# Shaping a helical minibinder against a SWIM-type domain

A tyrosine on a helical stretch is the landmark of this site on a bacterial SWIM-type domain-containing protein. Nearby lie a proline-bearing loop and a helix carrying methionines, an arginine and a leucine. A 73-residue minibinder meets this surface with two helices.

Target sequence: MARITLFAQSDAEEPFEVVFTREDGKLTIRCNCPEGISDRICEHKTRLASNDYLMLANPGEMRELMEAHLWVIQSPVSDLLLRLFDLQRDDKQDDRLREKIEHEIALAMKEGSLIDSP

Starting binder: NKKEIKKEAKEMKKEVEVALDDLETRGIIILYAYMKADEDTKKKVRELFFEMKEIMDFYLKLFVVLEEIIEKN

In silico complex, binder last:
């Protein structure tokens, strides 16, 4: 089992904790923010998993963020995140598609997604 | 020639690692600038962030591809 813990920026007094775990070839991502505790997608998990390092609360964790992103790249979550990002950029709103993709991301992060590794 | 392909992929991977080390340092600098900036400056730093993130993401993806080539050969 491998684990990377990153702290996400927060409006709260304390940064939120985002934990990337590799176990048995599966990648899970959890956040202790209110949405993450409910096993929903949150901006902390989404942005850190996408290598959005402006979300890092601790700049010294940059190496760990890059390593966590390497895990994400090798998982099916990466394509889902790219599709979500594209929807957010285009300002074309297909709310049904967006919600479907967000649900798929949240489920994959909670239950684990296979890392494409030999 | 699998042996030669594996050798070239390992050499490229070392070069990619050097580039990623540099990009890590630049990411740290950009993040510090962002954290200290007022709102107008944050907008300018965000533009730099998108450019640097695209470059970093390219090298991270290349690293993954090179690892796959090495593992397969």
């Amino acid at each position: 089992m491998a684990r990377i813990t990153l702290f996400a920026q927060s409006d709260a007094e304390e940064p939120f904790e985002v934990v990337f775990t590799r176990e048995d070839g599966k990648l899970t991502i959890r956040c202790n923010c209110p949405e993450g505790i409910s096993d929903r997608i949150c901006e902390h998990k989404t942005r850190l998993a996408s290598n959005d390092y402006l979300m890092l609360a601790n700049p010294g964790e940059m190496r760990e963020l890059m390593e966590a992103h390497l895990w994400v790249i090798q998982s099916p979550v990466s394509d889902l995140l790219l599709r979500l990002f594209d929807l957010q950029r285009d300002d074309k709103q297909d709310d049904r598609l967006r919600e479907k993709i967000e649900h798929e991301i949240a489920l994959a992060m909670k239950e684990g997604s296979l890392i494409d590794s030999p | 020639n699998k042996k030669e392909i594996k050798k070239e992929a390992k050499e490229m991977k070392k070069e990619v690692e050097v580039a990623l080390d540099d990009l890590e340092t630049r990411g740290i600098i950009i993040l510090y600038a962002y954290m200290k900036a007022d709102e107008d400056t944050k907008k300018k730093v965000r533009e730099l962030f998108f450019e640097m993130k695209e470059i970093m993401d390219f090298y991270l993806k290349l690293f993954v591809v090179l690892e796959e080539i090495i593992e397969k050969n």

All structures and effects described here are computed, from predicted models assessed where the proteins meet, and none is measured. Every swap is made in the binder. Each variant is compared with the working design, the best so far, which changes only when a variant improves on it.

## The edges of the site

What happens when Y32Q, K53H and E68R arrive together? Binder Y32 rests on target P59, K53 hydrogen-bonds to the backbone of target S50 and touches N51 and D52, and E68 sits near the like-charged target D116. Predicted binding is about the same. Q32 keeps its contact, H53 keeps the hydrogen bond, and R68 forms a salt bridge with D116. Losses elsewhere, including the bond from binder D57 to target N51, may offset that gain.

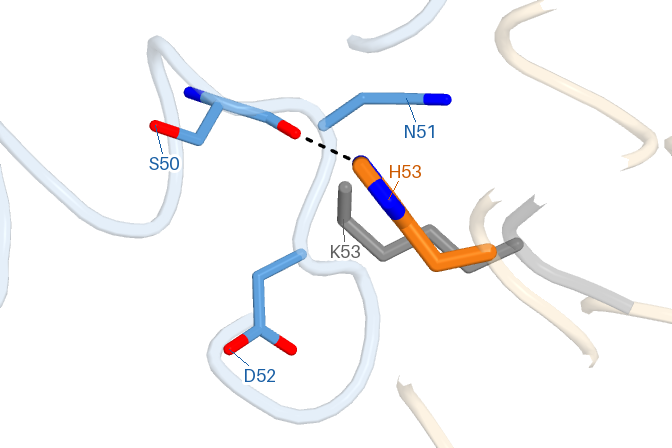
K53H beside target S50, N51 and D52, with the old side chain in gray, the new one in orange and target residues in blue. Each close-up shows one of several predicted models, with close polar atoms joined by dashes; only those that persist from model to model count as bonds in the text.

Does reversing a charge matter at binder E71, which lies against target P118? With E71K, the modelled interface holds steady. Lysine touches the same proline, which has no side-chain charge to favor either residue.

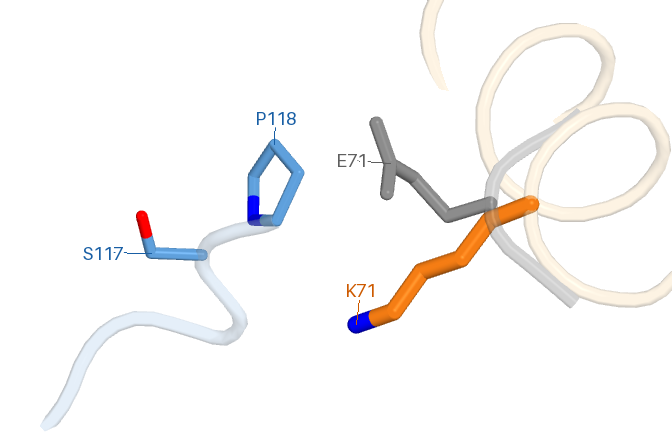
E71K beside target S117 and P118.

## The helix from M62 to Q74

Binder L60 nestles among target M66, H69 and L70, so what does L60Q do? The variant is predicted to bind far more weakly, and no reliable binding arrangement emerges. A polar amide is probably costly to bury in this largely oily patch.

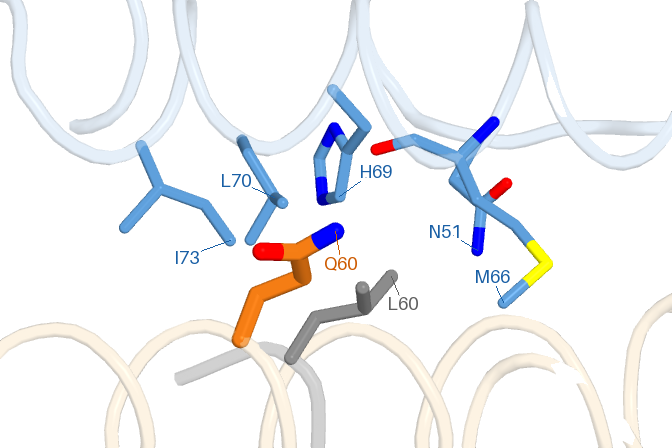
L60Q laid onto the earlier design's pose, with target M66, H69 and L70.

Binder E24 lies along target M62, R63 and M66 and forms a salt bridge with R63. How does E24F fare? The modelled interface deteriorates sharply, leaving the binder's placement uncertain. Phenylalanine cannot pair its charge with arginine as glutamate does, and its ring may fit poorly.

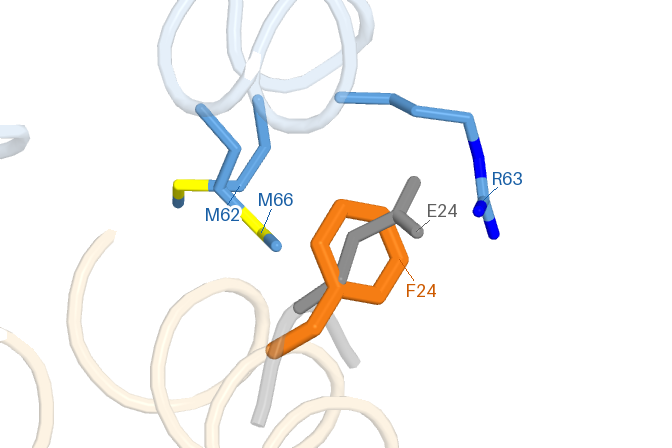
E24F beside target M62, R63 and M66.

What about L60I, again at the leucine that touches target M66, H69 and L70? Expected affinity is essentially unchanged. Isoleucine reaches the same residues, presumably because it matches leucine in size and oiliness.

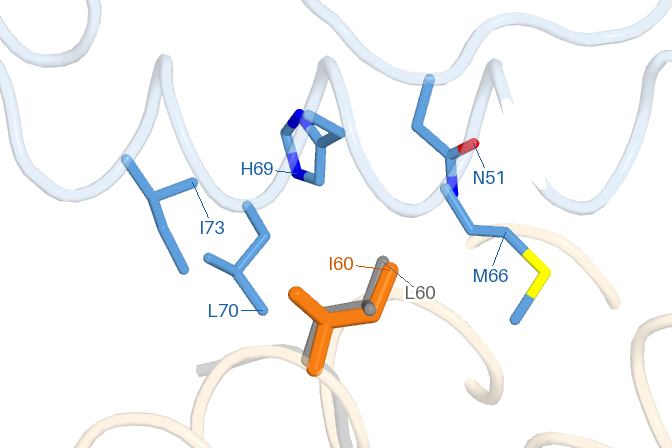
L60I among target M66, H69, L70 and I73.

## Around Y53 and across to Q74

Binder F49 leans on target Y53 and L54. What follows from shrinking it with F49V? The variant is expected to bind about as well. Valine still touches both, suggesting that a plain aromatic ring offers little extra in this setting.

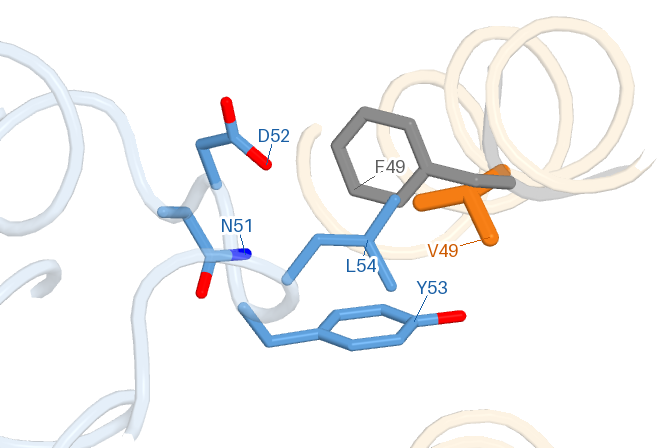
F49V beside target Y53 and L54.

And what of L31A, F49Y and V64A together? Binder L31 touches target Y53, L54, L56 and P59, F49 touches Y53 and L54, and V64 touches I73 and Q74. This variant is predicted to bind more tightly and becomes the working design, carrying all three swaps forward. A31 retains only P59 and A64 only Q74, while Y49 keeps its packing and adds hydrogen bonds to target D52 and, through the backbone, Y53. The polar contacts may outweigh the lost packing, but this variant alone cannot divide the credit.

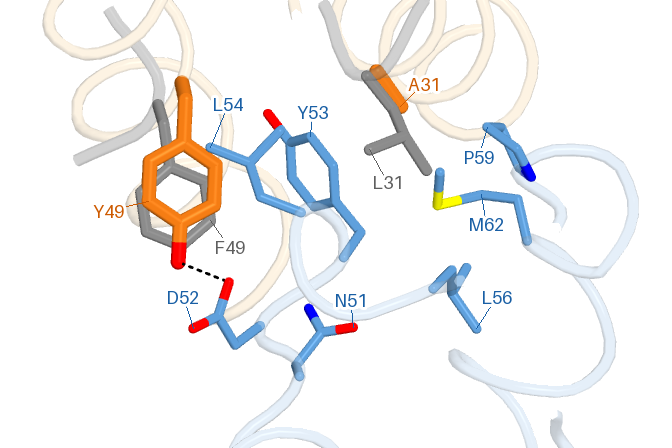
L31A and F49Y with target D52, Y53, L54, L56 and P59.

Binder Y49 now bonds to target D52 and lies against Y53 and L54. What if Y49F removes just its hydroxyl? The swap is predicted to destabilize the complex greatly. The D52 bond and the packing on Y53 disappear, and binder R46 ends up near the like-charged target R47. With the two alanines in place, the hydroxyl appears to be an important anchor.

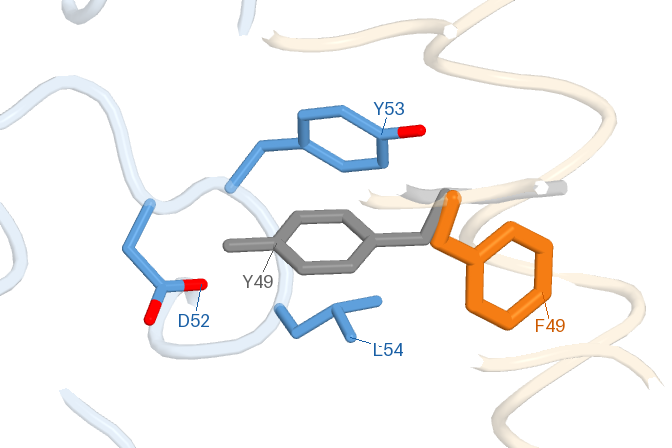
Y49F beside target D52, Y53 and L54.

How does A64T affect a binder position that touches target Q74? The modelled interface is neither better nor worse. Threonine also reaches I73, but extra contact at this edge seems to count for little.

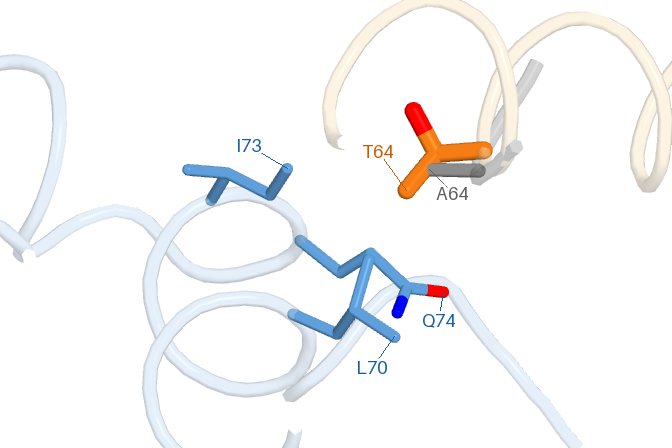
A64T beside target L70, I73 and Q74.

Binder M52 only grazes target Y53. What does M52H bring? The modelled interface improves, and H52 joins the working design. Histidine lies against Y53 and hydrogen-bonds to it, and binder A31 now reaches that tyrosine too. A polar ring probably suits a partner that is itself both aromatic and able to hydrogen-bond, enough to outweigh the loss of binder Y49's backbone bond and L60's contact with target H69.

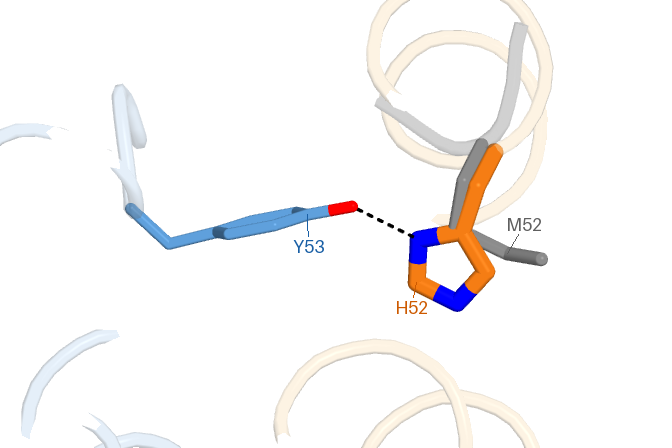
M52H beside target Y53.

## From R63 to the target's tail

What comes of combining D21E, K61L and E71W? Binder D21 forms a salt bridge with target R63, K61 brushes I73, and E71 touches P118. Predicted affinity stays about level. E21 has no lasting target contact, L61 still only brushes I73, and W71 rests on P118. Added hydrophobic bulk at these margins brings no evident net gain.

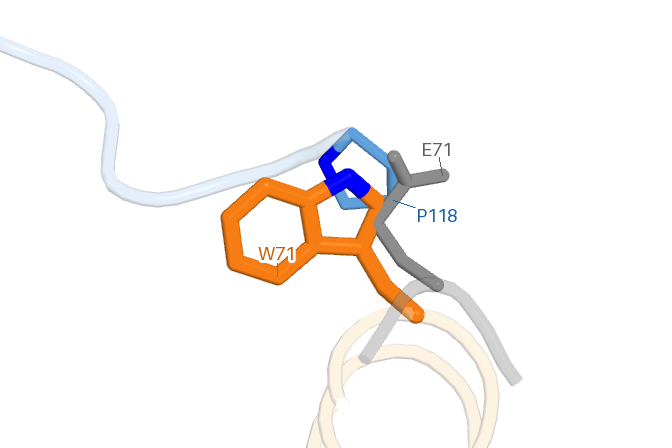
E71W beside target P118.

Binder L60 now sits against target M66 and L70, so how is L60Y received? This variant is expected to be a much weaker binder. Tyrosine touches H69, L70 and I73 but leaves M66, and binder D57 loses its bond to target N51. The larger ring probably pushes the helices out of their fit.

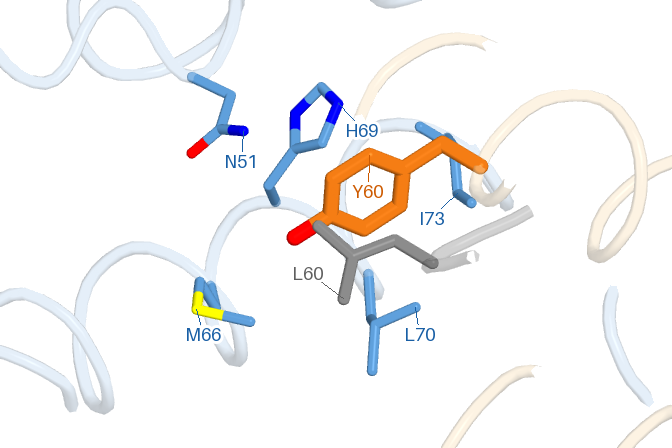
L60Y among target M66, H69, L70 and I73.

What do Y49F, D57V and L60F do together? Binder Y49 bonds to target D52, D57 bonds to N51, and L60 touches M66 and L70. The modelled interface deteriorates severely. F60 spreads onto N51 and H69, but both hydrogen bonds vanish, as does the one from binder K53 to target S50. Losing this polar network is a plausible cause, although the swaps cannot be weighed separately.

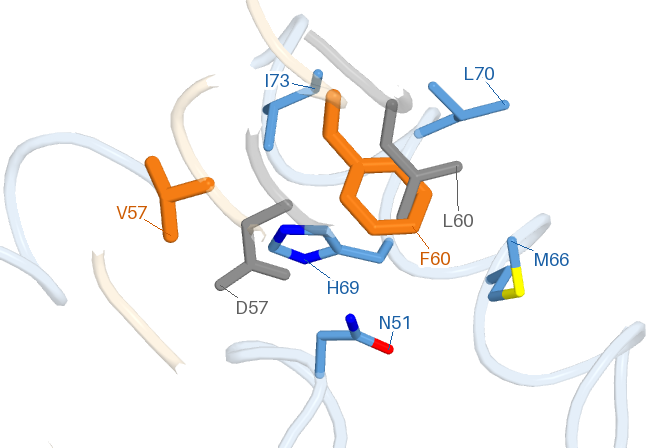
L60F and D57V with target N51, M66, H69 and L70.

How does E24Y fare at the glutamate that pairs with target R63 and lies along M62 and M66? It is predicted to bind more weakly. Tyrosine keeps the packing but loses the salt bridge, and binder I28 slips off target P59. As with phenylalanine, a ring seems a poor substitute for the charge.

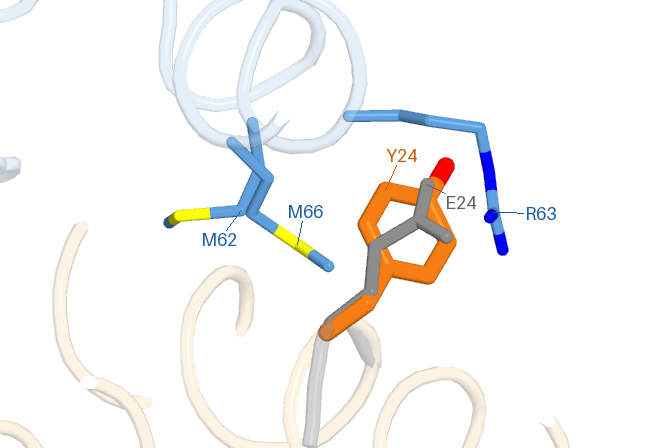
E24Y beside target M62, R63 and M66.

Binder D21 also forms a salt bridge with target R63, so what does D21Q do? The complex is predicted to be about as stable. Glutamine makes no persistent target contact, suggesting that this bridge is dispensable while binder E24 still pairs with the arginine.

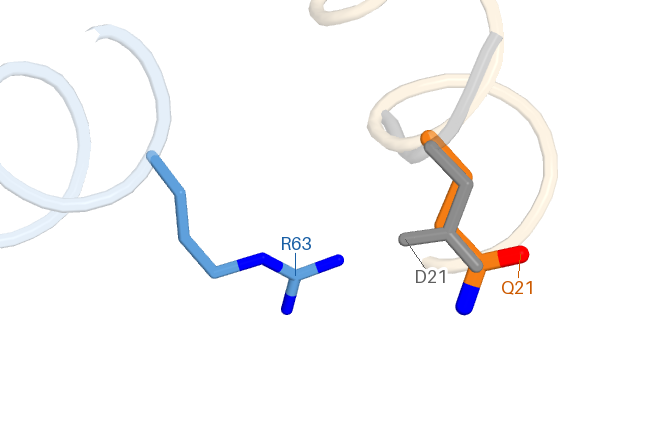
D21Q beside target R63.

## The P59 loop and the neighboring helices

What happens with G27V, L60T and F63Y? Binder G27 lightly touches target Y53 and M62, L60 meets M66 and L70, and F63 rests on L70. Predicted binding is far weaker, with no dependable model of the complex. Valine may crowd the interface, or the new hydroxyls may sit badly on the oily patch, but no single swap can be blamed.

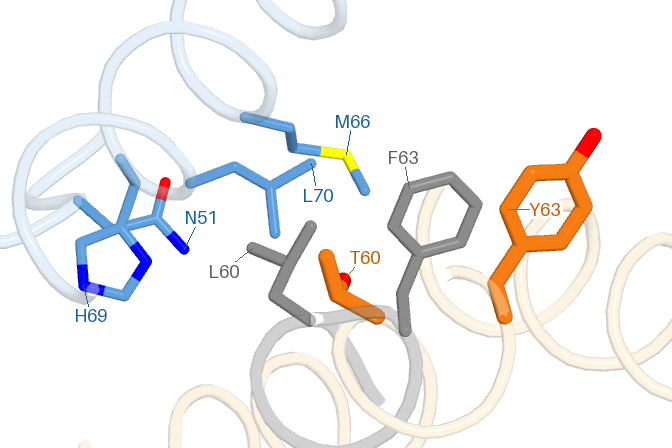
L60T and F63Y with target M66, H69 and L70.

Binder Y32 rests on target P59. What does Y32Q do on its own? The modelled interface is comparable. Glutamine touches the same proline, so this contact apparently needs no aromatic ring.

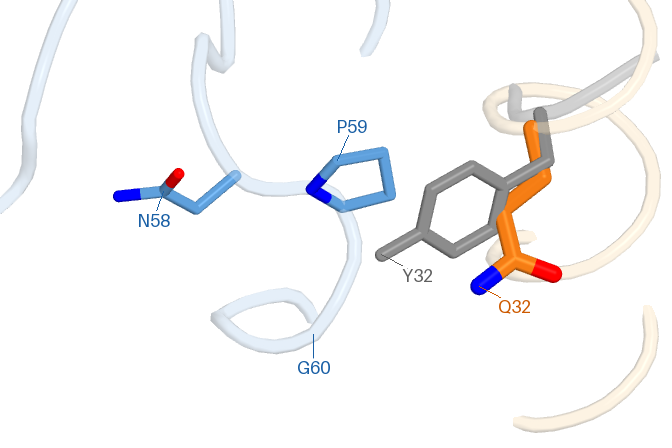
Y32Q beside target N58, P59 and G60.

What about Y32I, H52S and A64L together? Binder Y32 touches target P59, H52 stacks against and bonds to Y53, and A64 skims L70, I73 and Q74. Expected binding is much the same. I32 keeps P59, S52 keeps the hydrogen bond without the packing, and L64 settles against the residues that alanine skimmed. The hydrogen bond may be what matters at position 52, or the leucine may compensate for the lost ring.

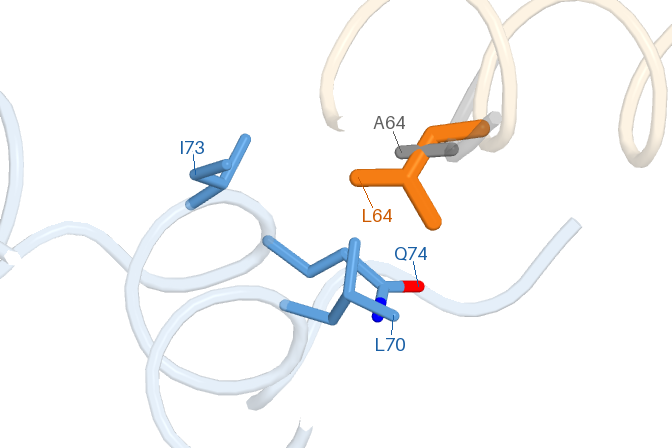
A64L beside target L70, I73 and Q74.

## What the target favors

The best design carries L31A, F49Y, M52H and V64A. Its interface is confidently modelled, and it is predicted to bind far more tightly than the starting design.

Final binder: NKKEIKKEAKEMKKEVEVALDDLETRGIIIAYAYMKADEDTKKKVRELYFEHKEIMDFYLKLFAVLEEIIEKN

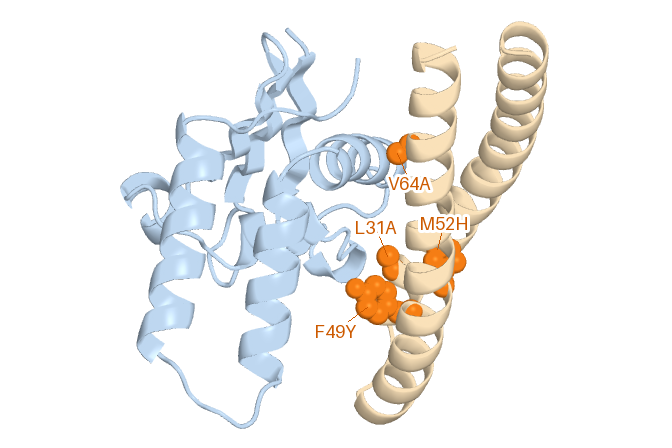
The whole final complex, with the target in pale blue, the binder in pale orange and side chains that differ from the start as orange spheres.

The predictions favor polar anchors around the target's tyrosine: binder Y49, whose hydroxyl reaches target D52, and a hydrogen-bonding side chain such as histidine at binder position 52, facing target Y53. Along the neighboring target helix, they favor glutamate at binder position 24 to pair with R63, and a medium-sized aliphatic residue, leucine or isoleucine, at position 60 against M66 and L70.

Binder positions 21, 32, 64 and 71 accept varied side chains, and extra contacts there bring no clear predicted gain. The models argue against removing the Y49 hydroxyl, placing an aromatic ring at position 24, or putting a polar or bulky side chain at position 60.